The starting design is a 63-residue, three-helix minibinder set against an LNS2 domain-containing protein from Pacificibacter. All structures and outcomes here are computer predictions, and real binding may differ.

Target: MRRSKGIISSAERIAARALSTLDAAVHGERKAVVFDIDGTLTPSILSVRTPRQGAAEAVKAFFDAGFDIVYISARVRLLQSGVSDWLDKHGFPDGQLHMTESREDRLDTGAFKKRVLKAYADHGWSFAAAFGDSTSDFNAYVYAGVPHDRIYALRRRGAAGCQAGVWQGCYGGWEDLRQTIADILAE

Starting design: QEEVDREDVRELIEFVAKQVGGDERYYEVKGFREFLIKNFGFKPKSRKLKAIIRLFAEIKRSQ

The predicted pose of the binder on its target:
Amino acid sequence: MRRSKGIISSAERIAARALSTLDAAVHGERKAVVFDIDGTLTPSILSVRTPRQGAAEAVKAFFDAGFDIVYISARVRLLQSGVSDWLDKHGFPDGQLHMTESREDRLDTGAFKKRVLKAYADHGWSFAAAFGDSTSDFNAYVYAGVPHDRIYALRRRGAAGCQAGVWQGCYGGWEDLRQTIADILAE
Amino acid sequence: QEEVDREDVRELIEFVAKQVGGDERYYEVKGFREFLIKNFGFKPKSRKLKAIIRLFAEIKRSQ
């Protein structure tokens, strides 16, 4: 089914802008790694002032290996300002940052994540890995075609396990992922 | 430059309420303000925080 003429979702518009930027850069391959921010790079959705221990180092390992970095967050609008500066301040490498831009997207954050990531896949990007902490993350990763054995779940602080979804493994933090990331990067 | 509107504040109220449950401190102006500063790093004297708190109080009074 085709969209109405002249109408595209804001998530599709956001992704198209990022993809135009990446196409203009000198890259040899279209390979990306996806990181949700809240609860994944931060300790929780309520504790967003400092990153999880080891988070920036984990992202940097993929960046140094030549992967495009995709940061995605569906946090409420009033908490969106300063996220780019926060990434820079805490040593996170350059990447494409996707946050909701419309109330429609904020009312259905799962659909937002799905549409953004599907746009990458539709433009030929493959996902070497995707990291998240919520069922909506995992659903979006599956929808976008991330291989099931490349979806990694982080356990929320205080939880007995990871949220339900398709994932390769459930990890307490980035320290627990260190060897797994090394294995990914070795091929 | 971001503008603070009523619906944005409603979204924030709902988000915070899901996290704090029945803790009534955070449903009052003082407690809500303290929560935002502590957890999200809002600057205490910023225009943005003042606008959020004004709209919070208006929404609370309208209920």

The binder's first two helices cover a hydrophobic patch formed by target Ile45, Leu46, Val76, Leu78 and Leu79, with the third also reaching Leu78. Alongside, binder Asp5, Asp8 and Glu11 form salt bridges among target Arg77, Arg103 and Arg106. Each mutant is built from and compared with the reference, the best design so far. Swaps always name binder residues.

## Mutant 1

Problem: Gln19 rests against target Ile45 and Leu46. What does Gln19Asn do?

Solution: It is predicted to be helpful and becomes the reference. Asn19 keeps only Leu46, while binder Asn39 gains a backbone-to-backbone hydrogen bond with target Val48. The shorter amide may let this target loop settle closer.

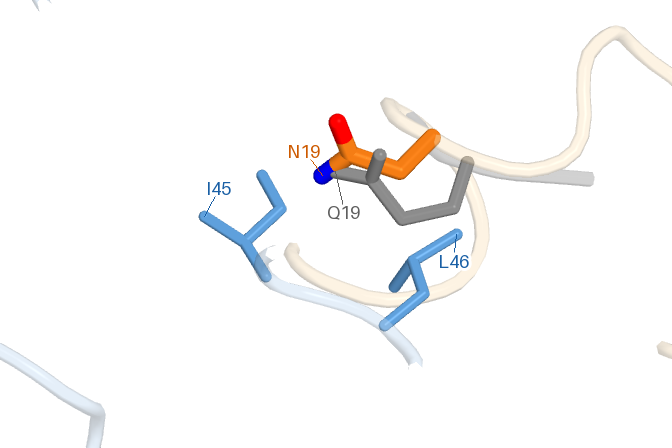
Gln19Asn beside target Ile45 and Leu46, with the old side chain gray, the new orange and target residues blue. Only one of the repeated predictions is pictured each time, with dashes for its possible hydrogen bonds; only those that persist from model to model count as bonds in the text.

## Mutant 2

Problem: Asn39 makes that backbone bond to target Val48. How does Asn39Glu fare?

Solution: It ranks level and is not kept. Glu39 retains the bond and adds one to target Ser47, but binder Glu11 leaves target Val76, perhaps offsetting the gain.

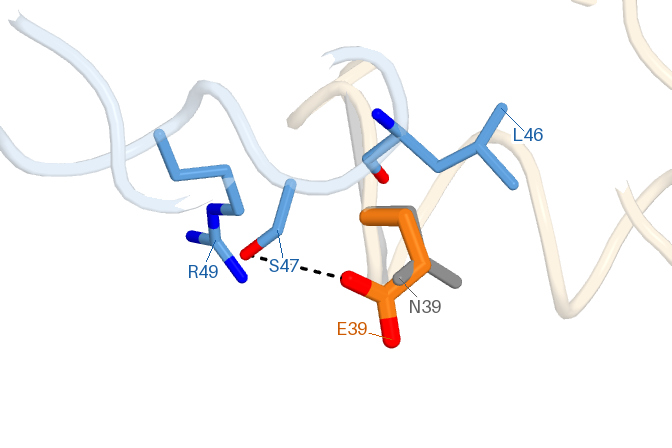
Asn39Glu with target Leu46, Ser47 and Arg49.

## Mutant 3

Problem: Leu12 touches target Leu78 and Leu79, and Lys38's backbone hydrogen-bonds to target Arg49. What follows from Leu12Ile + Lys38Tyr?

Solution: The pair ranks far lower and is dropped. Ile12 keeps both leucines, but Tyr38 only grazes Arg49, and binder Phe15 loses target Val76. The missing bond or isoleucine's branching near the helix backbone could be responsible.

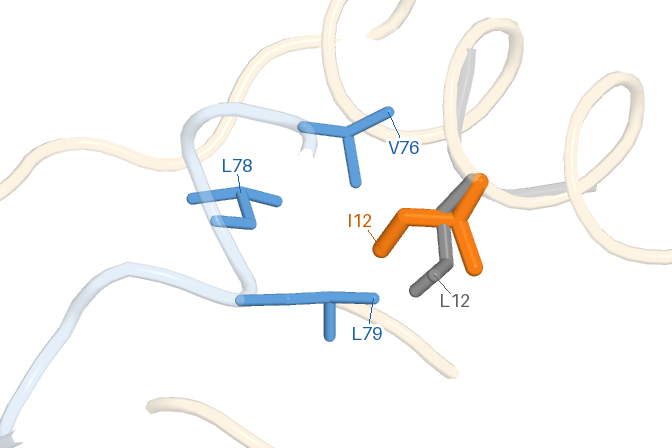
Leu12Ile with target Val76, Leu78 and Leu79.

## Mutant 4

Problem: Gln1 has no lasting target contact. Does Gln1Met matter?

Solution: It is predicted to be harmless, but is not kept. Met1 also stays clear, as might be expected of a loose terminus.

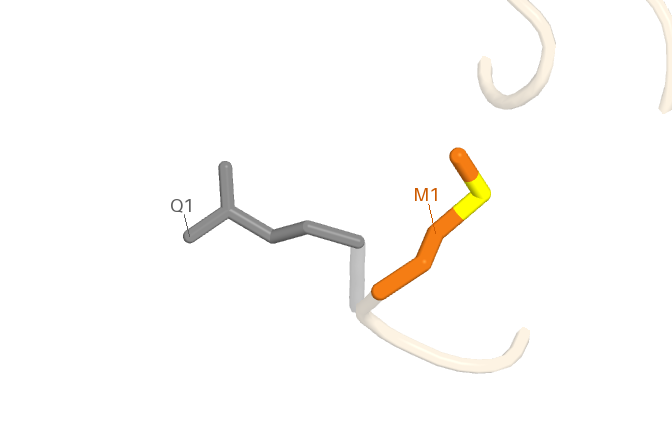
Gln1Met, with no target residue nearby.

## Mutant 5

Problem: Val20 grazes target Leu46, Asn39 bonds to target Val48, and Phe40 lies on target Leu46 and Leu79. What about Val20Ala + Asn39Glu + Phe40His?

Solution: This ranks higher, and all three enter the reference. Ala20 still grazes Leu46. Glu39 touches target Ser47 and hydrogen-bonds to the backbone of target Val48 and Arg49, while His40 lies against Val48 and Leu79. Asn39Glu alone was neutral, so the gain probably needs one or both smaller side chains, which may let the loop fit more snugly.

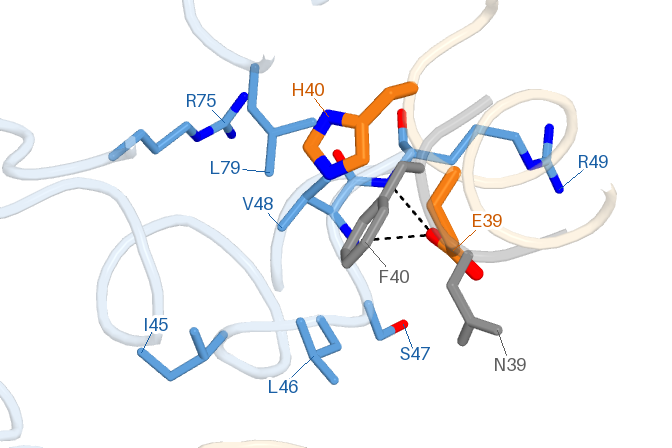
Phe40His and Asn39Glu among target Leu46, Ser47, Val48, Arg49 and Leu79.

## Mutant 6

Problem: Loop residue Tyr27 makes no stable target contact, and Lys38 now only brushes target Arg49. Where does Tyr27Arg + Lys38Glu rank?

Solution: Higher, making it the new reference. Contacts are essentially unchanged and do not explain why. An acid may suit Arg49's neighborhood better than lysine, but neither swap is tested alone.

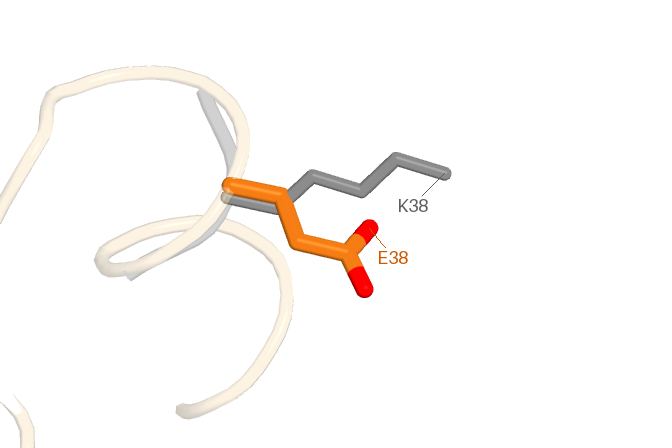
Lys38Glu, with no target residue close enough to draw.

## Mutant 7

Problem: Gly22 and Glu34 lie off the interface, while Phe42 skims target Leu78 and Leu79. What does Gly22Glu + Glu34Asp + Phe42Tyr bring?

Solution: The set is predicted to be harmless, and the reference stands. Tyr42 hydrogen-bonds to Leu78's backbone and the other two stay clear, so either the bond is worth little or the swaps cancel.

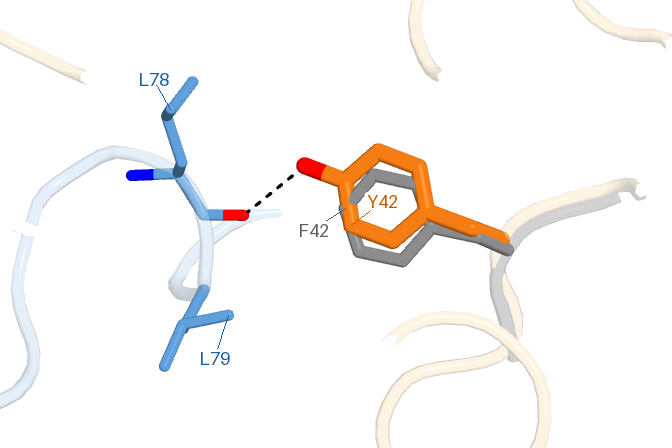
Phe42Tyr beside target Leu78 and Leu79.

## Mutant 8

Problem: Ile13, Phe32 and Lys60 sit in separate helices, none steadily touching the target. What happens with Ile13Val + Phe32Thr + Lys60Leu?

Solution: The trio is predicted to be harmful and is discarded. None gains a contact, while binder Leu12 loses target Val76 and binder Asn19 loses target Leu46. Shrinking two hydrophobic residues may loosen the binder's core.

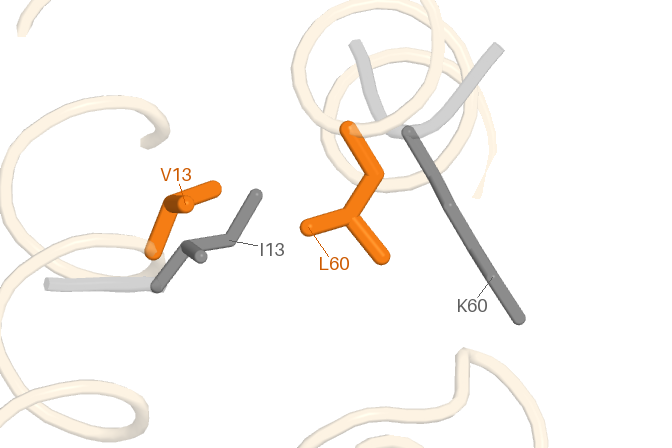
Ile13Val and Lys60Leu, with no target residue nearby.

## Mutant 9

Problem: Glu3's backbone hydrogen-bonds to target Arg77, and Asp23 is off the interface. How does Glu3Lys + Asp23Arg compare?

Solution: It ranks lower and is dropped. Neither new residue holds the target, and binder Glu39 loses its bonds to the target loop. Added positive charge plausibly suits this arginine-rich site poorly.

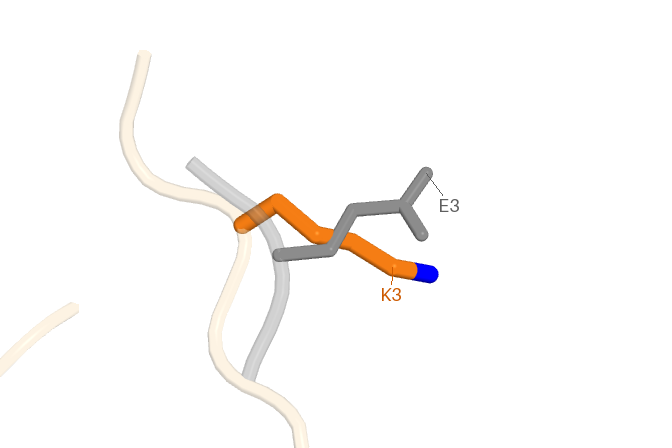
Glu3Lys, with no target residue close enough to draw.

## Mutant 10

Problem: Phe42 lightly touches target Leu78 and Leu79. What does Phe42Tyr do alone?

Solution: The ranking holds level, so the reference stays. The bond to Leu78's backbone reappears, perhaps merely replacing one that water would supply.

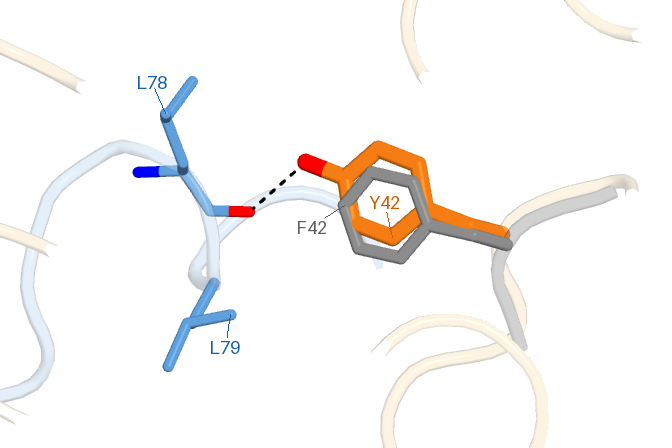
Phe42Tyr with target Leu78 and Leu79.

## Mutant 11

Problem: Phe35 rests on target Leu46, while Ile37 makes no lasting contact. What comes of Phe35Leu + Ile37Val?

Solution: The pair is predicted to be harmful and is not kept. Leu35 loses Leu46, and Val37 only brushes target Arg49. Trimming both may leave the second helix less well packed.

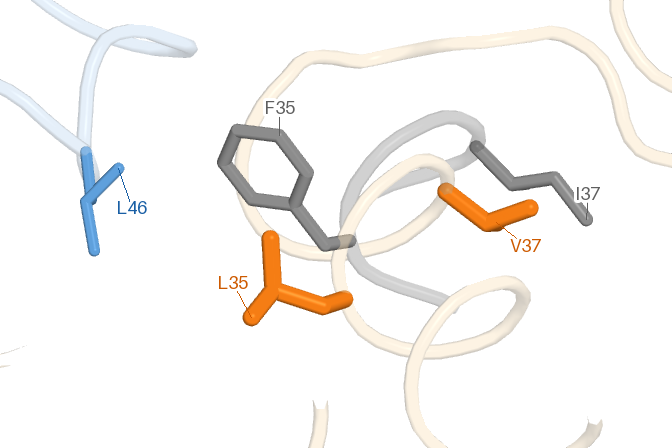
Phe35Leu near target Leu46.

## Mutant 12

Problem: Phe35 covers target Leu46, and Phe42 skims target Leu78 and Leu79. What about Phe35Leu + Phe42Tyr?

Solution: This ranks about the same, leaving the reference in place. Leu35 grazes Leu46, which binder Phe15 now also covers, and Tyr42 bonds to Leu78's backbone. Leucine is tolerable here, suggesting that Ile37Val contributed to the previous loss.

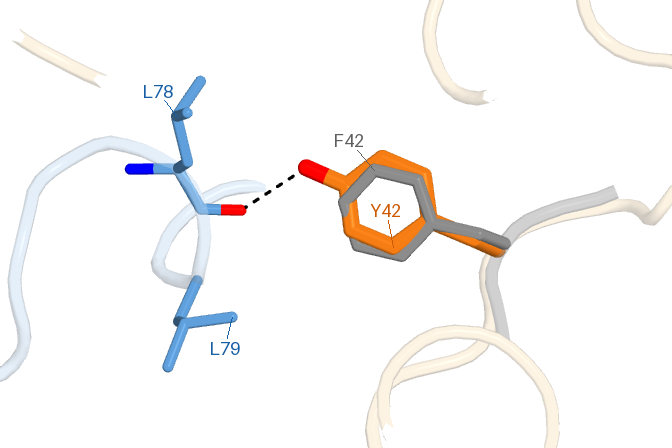
Phe42Tyr next to target Leu78 and Leu79.

## Mutant 13

Problem: Glu2 brushes target Ser81, Glu11 forms salt bridges with target Arg103 and Arg106, and His40 touches target Val48, Arg75 and Leu79. How does Glu2Leu + Glu11Trp + His40Ile fare?

Solution: It ranks lower and is dropped. Leu2 makes no contact, Trp11 lies on target Arg106 and Leu107 without salt bridges, and Ile40 keeps only Leu79. Lost charge pairing is a likely cost, though any of the three could contribute.

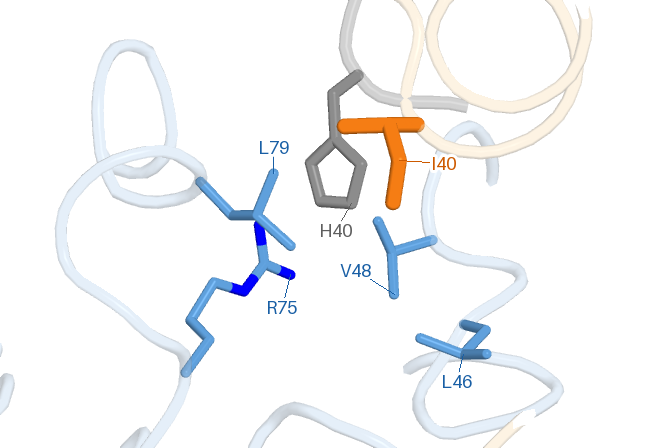
His40Ile with target Leu46, Val48, Arg75 and Leu79.

## Mutant 14

Problem: Arg33, in the second helix, has no stable target contact. Does Arg33Tyr change anything?

Solution: It is predicted to be harmful and is discarded. Tyr33 also stays clear, but binder Tyr26 loses target Leu46 and binder Glu39 loses its bond to target Arg49. The effect seems indirect.

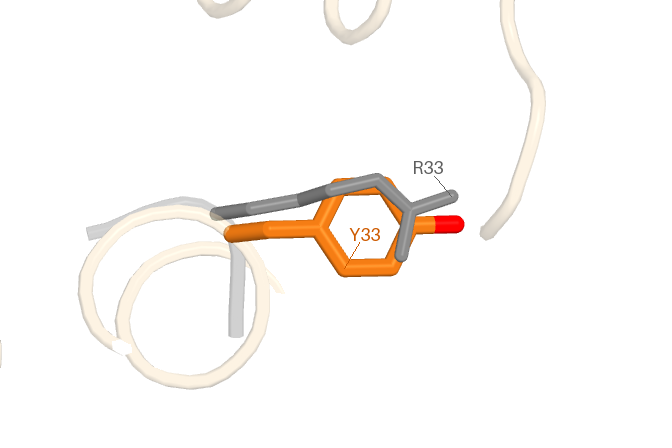
Arg33Tyr, with no target residue nearby.

## Mutant 15

Problem: Ile13 sits in the first helix, off the interface. What does Ile13Val do alone?

Solution: It ranks lower and is not kept. Val13 makes no target contact, yet binder Tyr26 leaves target Leu46 and binder Glu39 loses its bonds to the target backbone. Isoleucine's extra carbon may help position the helices, which would also fit mutant 8.

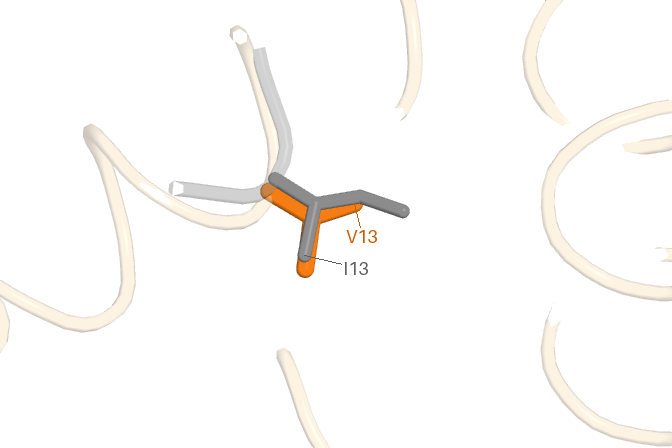
Ile13Val, with no target residue close enough to draw.

## Mutant 16

Problem: Glu2 just reaches target Ser81. What is the effect of Glu2Val?

Solution: The swap is predicted to be harmful, so the reference stands. Val2 loses that faint contact, which explains little. As with Glu2Leu, removing negative charge near the target's arginines may matter more.

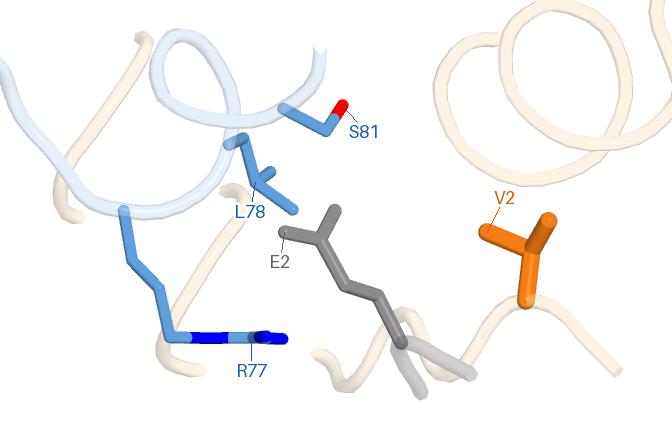
Glu2Val near target Arg77, Leu78 and Ser81.

## Mutant 17

Problem: Glu11 pairs with target Arg103 and Arg106, while Glu39 touches target Ser47 and bonds to the backbone of target Val48 and Arg49. Where does Glu11Pro + Glu39Asp rank?

Solution: Lower, and it is dropped. Asp39 keeps both bonds but loses Ser47. Pro11 touches Arg106 without salt bridges and may distort the helix, making it the likelier cause.

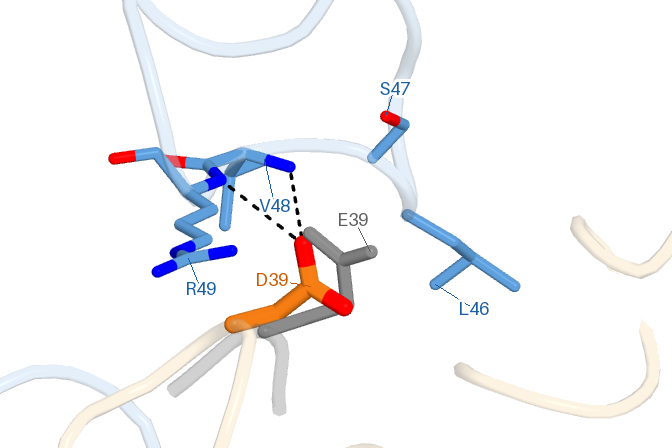
Glu39Asp with target Leu46, Ser47, Val48 and Arg49.

## What the target wants

The best design is mutant 6, carrying Gln19Asn + Val20Ala + Tyr27Arg + Lys38Glu + Asn39Glu + Phe40His. It ranks far higher than the start, with a confidently predicted interface.

Final design: QEEVDREDVRELIEFVAKNAGGDERYREVKGFREFLIEEHGFKPKSRKLKAIIRLFAEIKRSQ

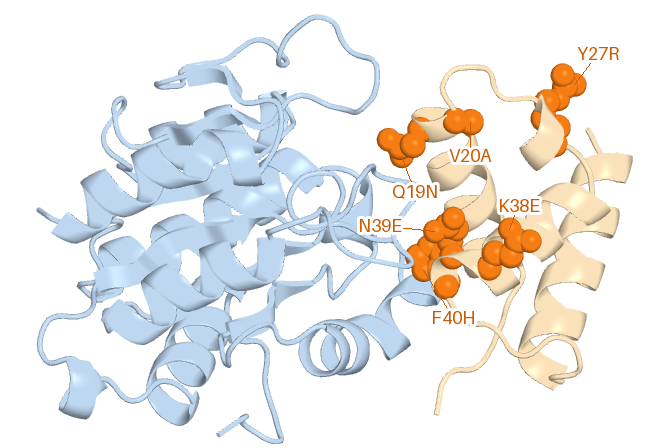
The final complex, with the target pale blue, the binder pale orange and changed side chains as orange spheres.

The predictions favor hydrophobic cover for the target's patch: binder Val4, Leu12 and Ile52 on Leu78, Leu12 and Phe15 on Val76 and Leu79, and Val16, Tyr26 and Phe35 on Leu46. They also favor acids at binder positions 7, 8 and 11, facing target Arg77, Arg103 and Arg106. Along the target's Ile45 to Arg49 loop, they prefer compact Asn19, with Glu39 bonding to the backbone and His40 beside it, the last two adopted together with Ala20.

They argue against removing acids near the binder's N-terminus, combining Leu12Ile with Lys38Tyr, and treating off-interface residues such as Ile13 and Arg33 as freely replaceable. An extra hydrogen bond, like Tyr42's, need not improve predicted binding.